Fitting a nanobody to a greasy patch ringed by arginines

The site on UPF0102 protein EV666_103256, from Hyphomicrobiales, poses a mixed chemical problem. A helix displays tryptophan, methionine and leucines, with positively charged arginines close by, so a binder must cover a greasy surface while accommodating charges that prefer water.

The target sequence: MHGRQRPEHNRHLASGARGNRAETMAAWLLRLKGYRILARRFRAGAGEIDLIAARGDVIAFVEVKARRRRDDAAIAITADKQRRIASAARIWLARHPACADRILRLDAVFIGELSWGGLRDASAWPQHLSDIAPLAL

The starting nanobody: QVQLQESGGGLVQAGGSLRLSCAASGSIFSNLGIGWYRQAPGKLRELVAAISGDGFALYADSVKGRFTISRDNAKNTVYLQMNSLKAEDTAVYYCNAEDEERAGGEQYWGQGTQVTVSS

Modelled complex:
Amino acid sequence: MHGRQRPEHNRHLASGARGNRAETMAAWLLRLKGYRILARRFRAGAGEIDLIAARGDVIAFVEVKARRRRDDAAIAITADKQRRIASAARIWLARHPACADRILRLDAVFIGELSWGGLRDASAWPQHLSDIAPLAL
Amino acid sequence: QVQLQESGGGLVQAGGSLRLSCAASGSIFSNLGIGWYRQAPGKLRELVAAISGDGFALYADSVKGRFTISRDNAKNTVYLQMNSLKAEDTAVYYCNAEDEERAGGEQYWGQGTQVTVSS
Repeated sequence: MHGRQRPEHNRHLASGARGNRAETMAAWLLRLKGYRILARRFRAGAGEIDLIAARGDVIAFVEVKARRRRDDAAIAITADKQRRIASAARIWLARHPACADRILRLDAVFIGELSWGGLRDASAWPQHLSDIAPLAL
Repeated sequence: QVQLQESGGGLVQAGGSLRLSCAASGSIFSNLGIGWYRQAPGKLRELVAAISGDGFALYADSVKGRFTISRDNAKNTVYLQMNSLKAEDTAVYYCNAEDEERAGGEQYWGQGTQVTVSS
């Protein structure tokens, strides 16, 4: 029995122009960690992937989440969102056969969101979590 | 189109300080995330600090505690305050801008400014 089967999340729907800042900061974080950004906002099939990044033998399909509170950072990506990411990832991989033998990961990056009342623990953000769920391809 | 102009490089003794400036034009400045990269001879260009449009800063471990990135939206300028400089900080420093409001991922580069740290 996997606790990951139950969705528990305070998700930010990251699409359109207003999500660009969180995705840009996530890209900066990944670049600081030695990743190369291969794609942003890749849309295909019924899904969308916020960032696709590479480091060494790894291809990471990255979900970017903007959160007001760090406590919400432990919320797993829902099964529906995982299926949508996997759908887009299959298409991306079909278009990039040179990546067929890479290690494939589903990652998350959490970016603190400034709001009325604000986050006071900015040093705890951003947070990159590797391999947060199985990627069913 | 965004244009970037770096300034503030020069020759400084180890332990000294410099402040680099990156002035931006050609776009709404508050939409820009700005990164400072450096490239030493024979090495790959590396990101050392970045600041989002709303002022959230990130640092490489190699410069954390010594470098501070900041932005002044009234002057359309990002600064890199570099303290406690070491010989290994010698490099050409480039600013890089990315429009956080556009999905295209366009990046803009300045011409670079030389920082040389002597012992």

Every structure and binding effect here is computed, not measured. Residues are numbered sequentially along each chain, not by an antibody scheme.

At the start, the binder's framework residues Y37 and L47 join A50 and L58 of the CDR2 loop around target W28, while binder S52, F56 and L58 cover target M25. In CDR3, E98 forms salt bridges with target R31 and R40, and E100 with target R21. Each round mutates the parent, the best nanobody so far.

1. What does G35→E + F56→W + E98→K do? It is predicted to impair binding severely, leaving no reliable pose. In the parent, G35 lies at the edge of target W28 and F56 rests on target M25 and P126. Lysine at 98 would face the arginines that glutamate paired with, so repulsion is plausible, though either enlarged side chain could also interfere.

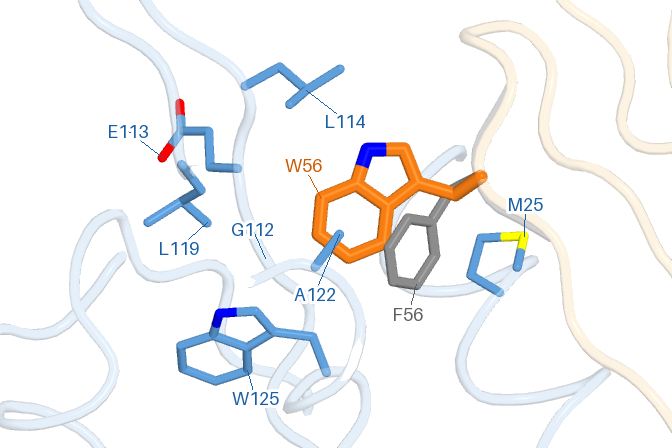
F56→W overlaid on the parent's pose, with the old side chain gray, the new one orange and target residues, including M25, L114 and W125, blue. The close-ups each come from a single predicted structure, whose polar contacts are dashed; some don't hold up in repeat predictions, and the text doesn't count them.

2. How does G35→L + I51→P + D54→I fare? Predicted binding is greatly impaired, and the complex cannot be modelled with confidence. The original residues only graze the target, so lost contacts explain little. Leucine may crowd target W28, or proline may distort the start of CDR2.

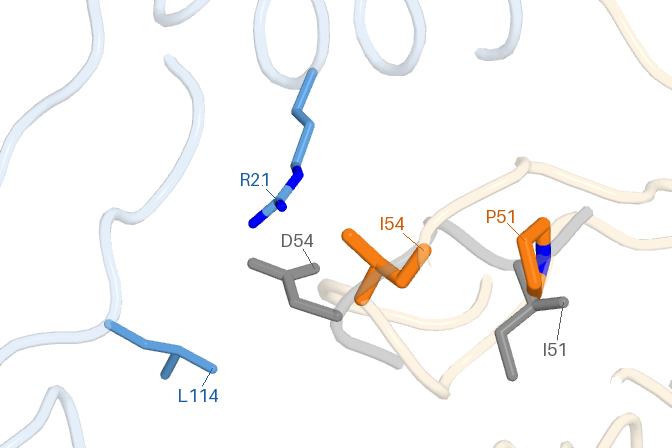
D54→I and I51→P overlaid on the parent's pose, with target R21 and L114.

3. Does A103→S make a difference? Predicted binding is about the same, and the parent stays. This CDR3 alanine brushes target R41, while serine finds no lasting partner. The pose shifts and binder L58 leaves target L29, at no evident net cost.

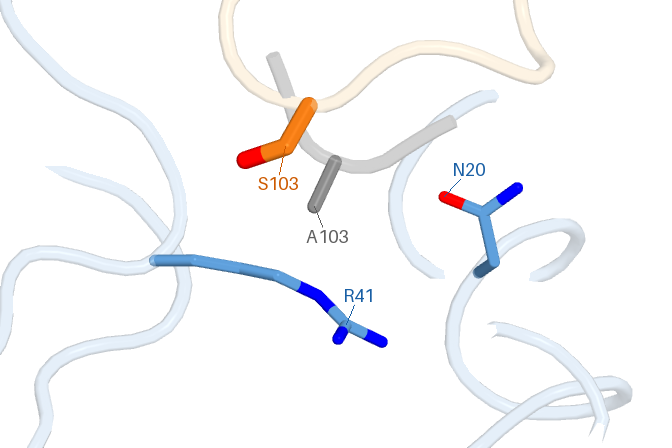
A103→S with target N20 and R41.

4. What about S52→W in CDR2? It is predicted to impair binding. Serine touches target M25, whereas tryptophan spreads across R21, T24, M25 and W28. Binder E98 gains a hydrogen bond to target W28, but binder Y37 and L58 lose their hold on that ring, and E100 leaves target T24. The bulky newcomer seems to gain contacts at its neighbours' expense.

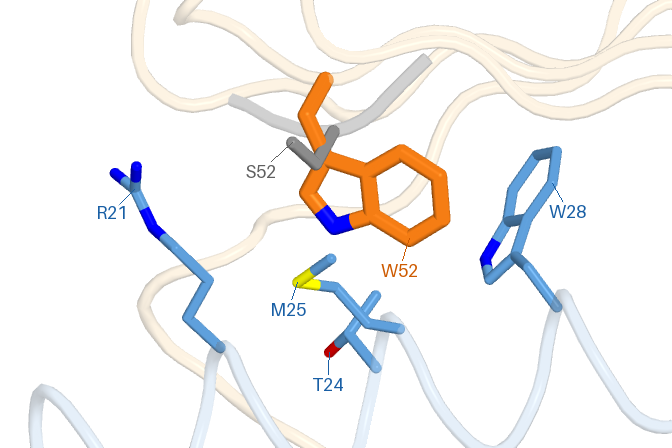
S52→W with target R21, T24, M25 and W28.

5. Where does S30→R + L58→M + E98→Y lead? The trio is predicted to impair binding sharply, with no trustworthy pose. Tyrosine cannot keep E98's salt bridges, methionine reshapes a side chain spanning the greasy patch, and arginine adds positive charge near target R21. Any of these could contribute.

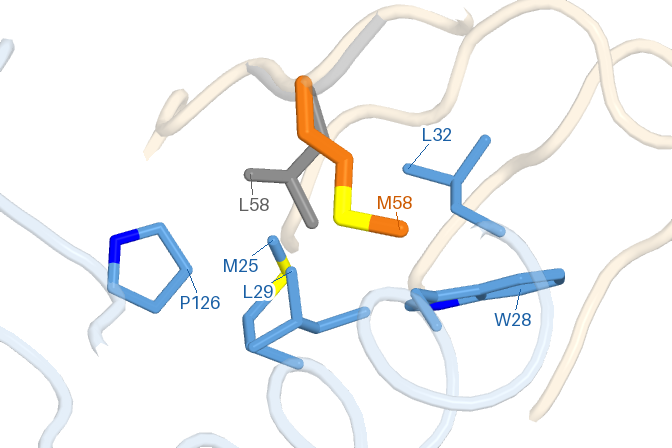
L58→M overlaid on the parent's pose, with target M25, W28, L29, L32 and P126.

6. What does adding a hydroxyl with F56→Y do? It leaves predicted binding essentially unchanged and is not kept. The ring stays on target M25, trading its contact with P126 for a hydrogen bond to the backbone of target G112. The exchange appears roughly even.

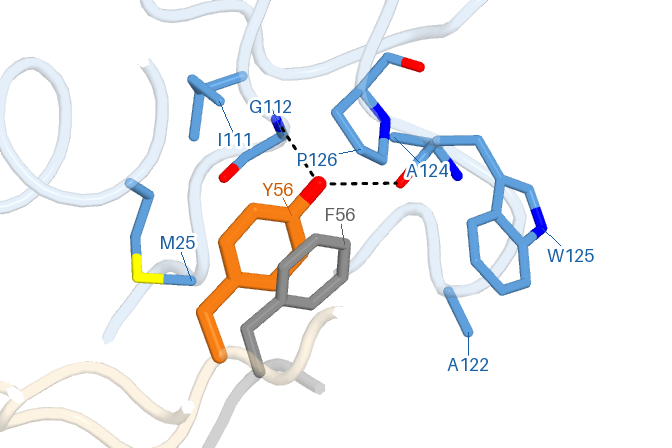
F56→Y with target residues including M25, G112 and P126.

7. What follows from G33→S in CDR1? This mutation is predicted to improve binding, and it joins the parent. Glycine hardly reaches target W28, but serine both lies against it and hydrogen-bonds to it. A small hydroxyl-bearing side chain probably suits tryptophan, whose greasy ring system carries a polar NH.

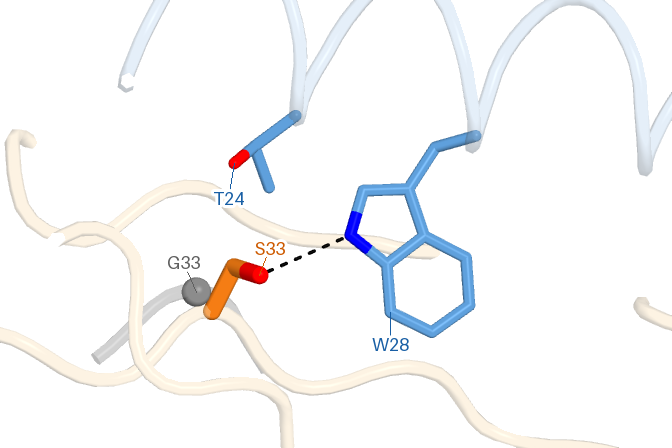
G33→S with target T24 and W28.

8. How does the design respond to E100→R + Q107→S? The pair is predicted to impair binding heavily. In this parent, E100 rests on target T24 and Q107 skims R31. Afterward, arginine only grazes target N20, serine has no stable contact, and the pose shifts, with binder A103 leaving target R41. Reversing a charge beside an arginine-rich surface is a likely, though unisolated, cause.

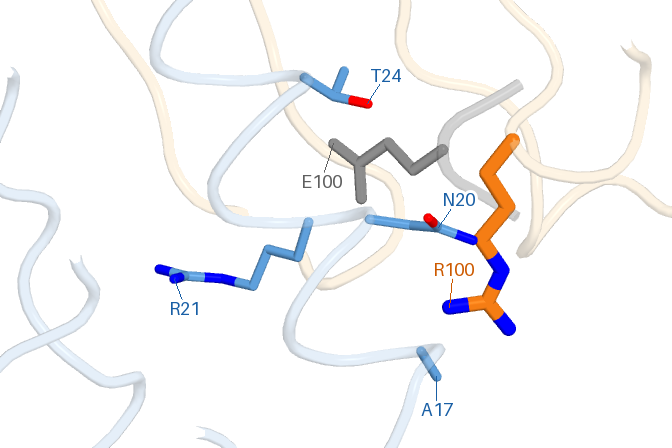
E100→R with target A17, N20, R21 and T24.

9. What comes of S33→A + F56→L? Binding is predicted to be impaired. Alanine gives up serine's hydrogen bond and close fit with target W28, while leucine extends beyond target M25 to L114, W125 and P126. Binder E98 picks up target T24 and W28, but Y37 loses target W28 and A103 loses R41. Given round 7, the missing hydroxyl is a reasonable suspect.

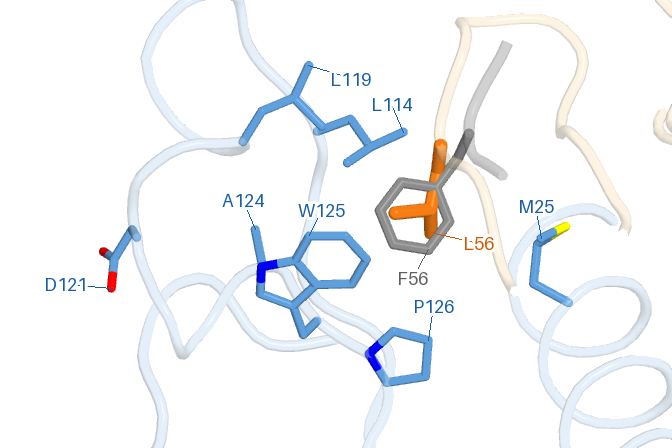
F56→L with target residues including M25, L114, W125 and P126.

10. What does G105→R bring to CDR3? Predicted binding holds level, so the parent stands. Where glycine merely brushes target R40, arginine hydrogen-bonds to target N20 and T24 and forms a salt bridge with E23. It also presses against the like-charged R40, and binder A103 leaves target R41, which may cancel the gains.

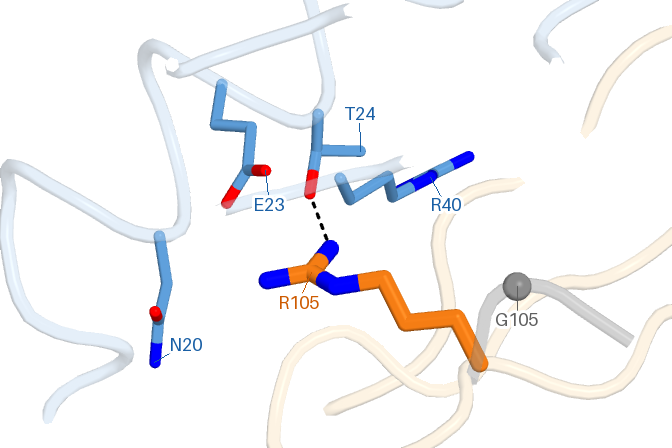
G105→R with target N20, E23, T24 and R40.

11. How about F56→G + G105→V? Together they are predicted to improve binding, and both carry forward. Position 56 largely releases target M25, the pose shifts, and valine settles on target strand residues I37, L38 and A39, while binder A103 eases off target R41. The new nonpolar contact plausibly helps, although removing the ring may also let the binder reseat.

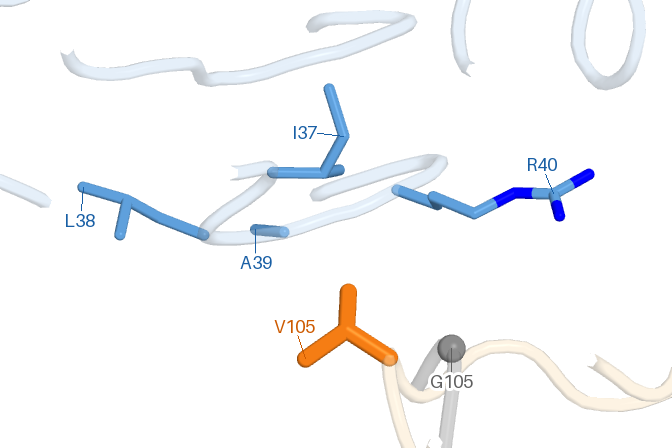
G105→V with target I37, L38, A39 and R40, the old binder overlaid on the new pose.

12. Does A103→P change anything? No real change in binding is predicted, and alanine stays. Alanine lightly touches target R40, and proline does the same with R40 and R41. As in round 3, this side chain seems peripheral.

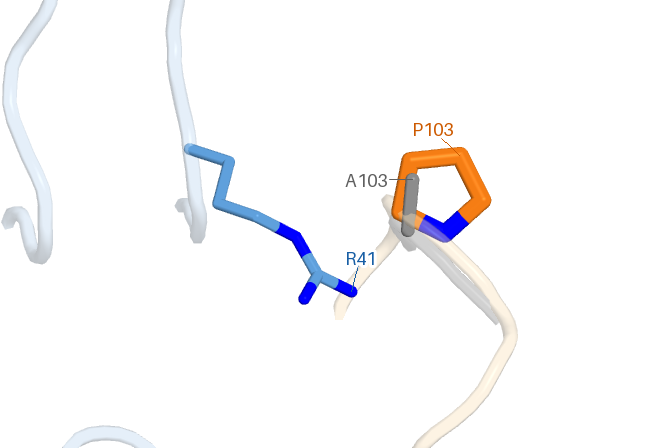
A103→P with target R41.

13. What happens with G56→A + L58→F? These mutations are predicted to impair binding. Position 56 swaps a faint contact with target M25 for one with R21. Phenylalanine keeps target M25 and W28 but loses L29, L32 and P126, suggesting that a flat ring follows this surface less well than branched leucine.

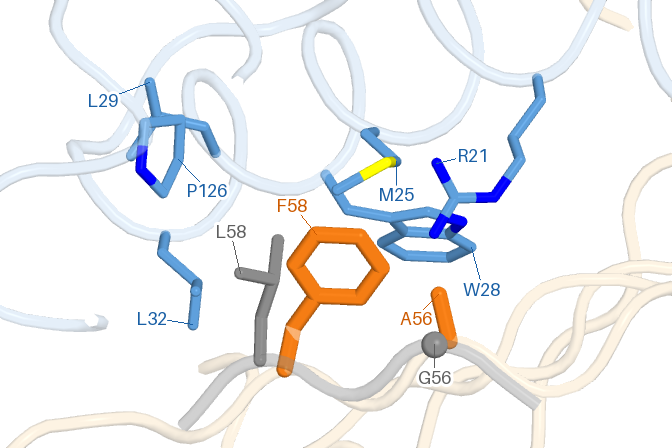
L58→F and G56→A with target R21, M25, W28, L29, L32 and P126.

14. How does I34→L + A50→Y turn out? A large impairment of binding is predicted, and no dependable pose emerges. Binder I34 scarcely meets target W28, whereas A50 sits directly against it. There is probably no room for tyrosine there, though it is not tested alone.

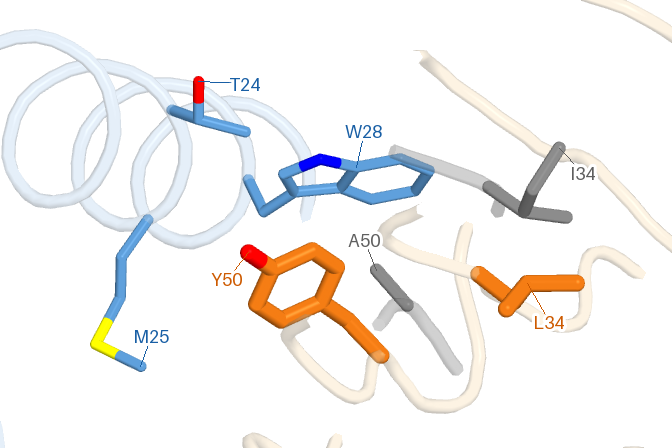
A50→Y and I34→L with target T24, M25 and W28.

15. What do the tyrosines of D54→Y + Q107→Y do? They are predicted to impair binding. In this parent, D54 forms a salt bridge with target R21; tyrosine stays against that arginine but offers a neutral hydrogen bond. Binder Y107 lies on target R31 and hydrogen-bonds to it, while V105 loses target A39. The lost charge pair and strand contact may outweigh the additions.

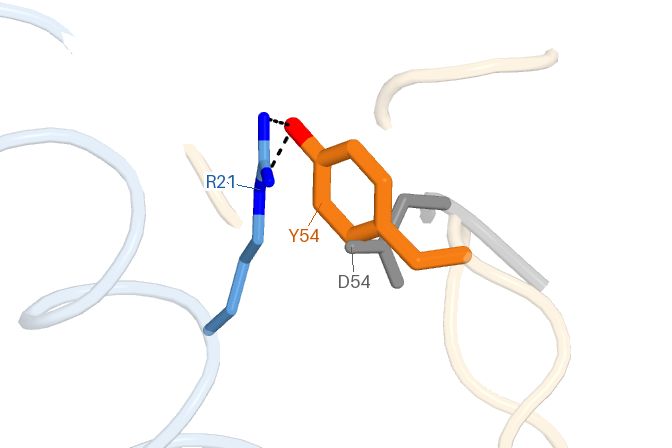
D54→Y with target R21.

16. What is the effect of G35→Q + Y59→R + E98→K? The set is predicted to impair binding drastically, leaving the binder's placement uncertain. Binder Y59 only skirts target L32 in the parent. As in round 1, a larger residue at 35 accompanies a charge reversal at 98, so crowding and repulsion cannot be told apart.

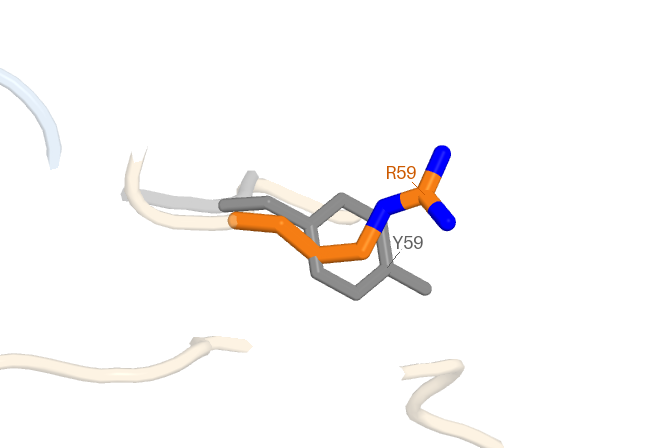
Y59→R overlaid on the parent's pose, with no target residue near enough to draw.

17. Where does I34→V + S52→T + G104→D take the design? It is predicted to improve binding and becomes the parent. Threonine fits against target T24 and M25, which serine only brushes in the preceding parent, so an extra methyl may fill space that tryptophan overfilled. Positions 34 and 104 stay marginal to target W28 and R40, respectively, although aspartate could attract that arginine from a distance. No mutation can take sole credit.

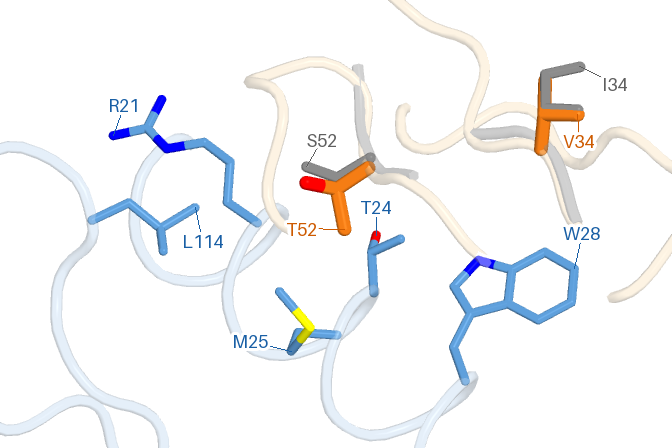
S52→T and I34→V with target R21, T24, M25, W28 and L114.

18. What if S33→G + G56→F + V105→G restores those starting residues? The reversal is predicted to impair binding, so it is dropped. Position 33 loses its hydrogen bond to target W28, and 105 its packing against target I37, A39 and R40. Phenylalanine regains target M25, but the pose shifts: binder T52 and L58 leave that methionine, and E100 loses a backbone hydrogen bond to target R41. This agrees with rounds 7 and 11.

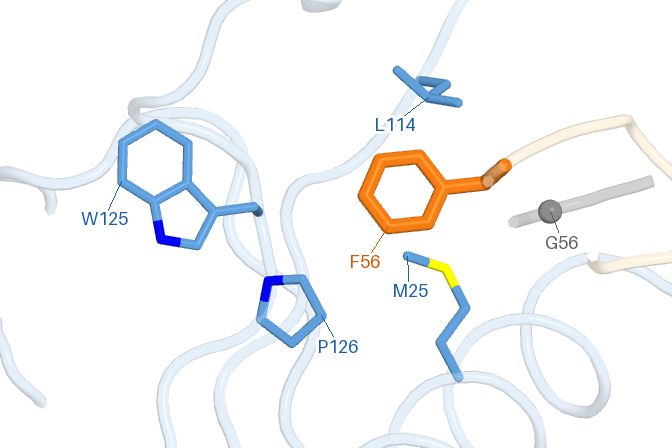
G56→F with target M25, L114, W125 and P126.

The best design comes from round 17 and carries G33→S + I34→V + S52→T + F56→G + G104→D + G105→V. It is predicted to bind far better than the starting nanobody, with a confidently modelled interface.

Its sequence: QVQLQESGGGLVQAGGSLRLSCAASGSIFSNLSVGWYRQAPGKLRELVAAITGDGGALYADSVKGRFTISRDNAKNTVYLQMNSLKAEDTAVYYCNAEDEERADVEQYWGQGTQVTVSS

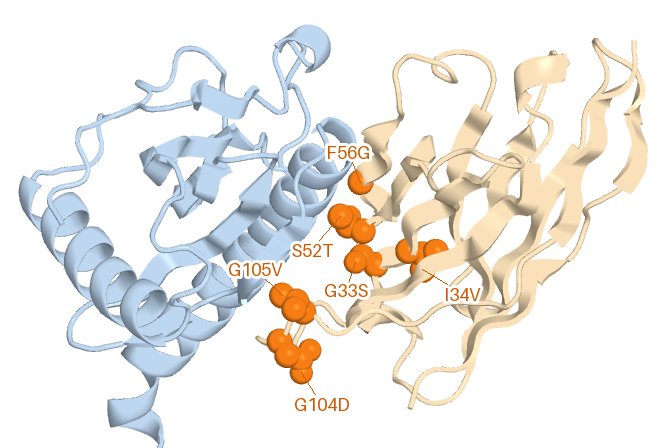
The final complex, with the target pale blue, the binder pale orange and side chains that differ from the start as orange spheres.

What does this target want? The predictions favor a snug enclosure for target W28, built from binder Y37, L47, a small A50 and a branched L58, with serine at 33 supplying a hydrogen bond. That serine is the only gain traced to a single mutation. They also favor, within combinations, compact side chains on the flanks: threonine at 52 against target T24 and M25, and valine at 105 on the target's strand, paired with glycine at 56.

At the rim, the predictions favor acids, with binder E98 facing target R31 and R40, and D54 facing target R21. CDR3 adds hydrogen bonds from E101 to target N20, and backbone hydrogen bonds linking E100 and R102 to target R41.

They disfavor tryptophan at binder position 52 and, on the evidence of combined mutations, bulk at 35 or 50, a ring at 58, loss of the acid at 54, and positive charge at 98 or 100. Extra contacts alone do not ensure better predicted binding, so judge each new side chain also by what its neighbours give up.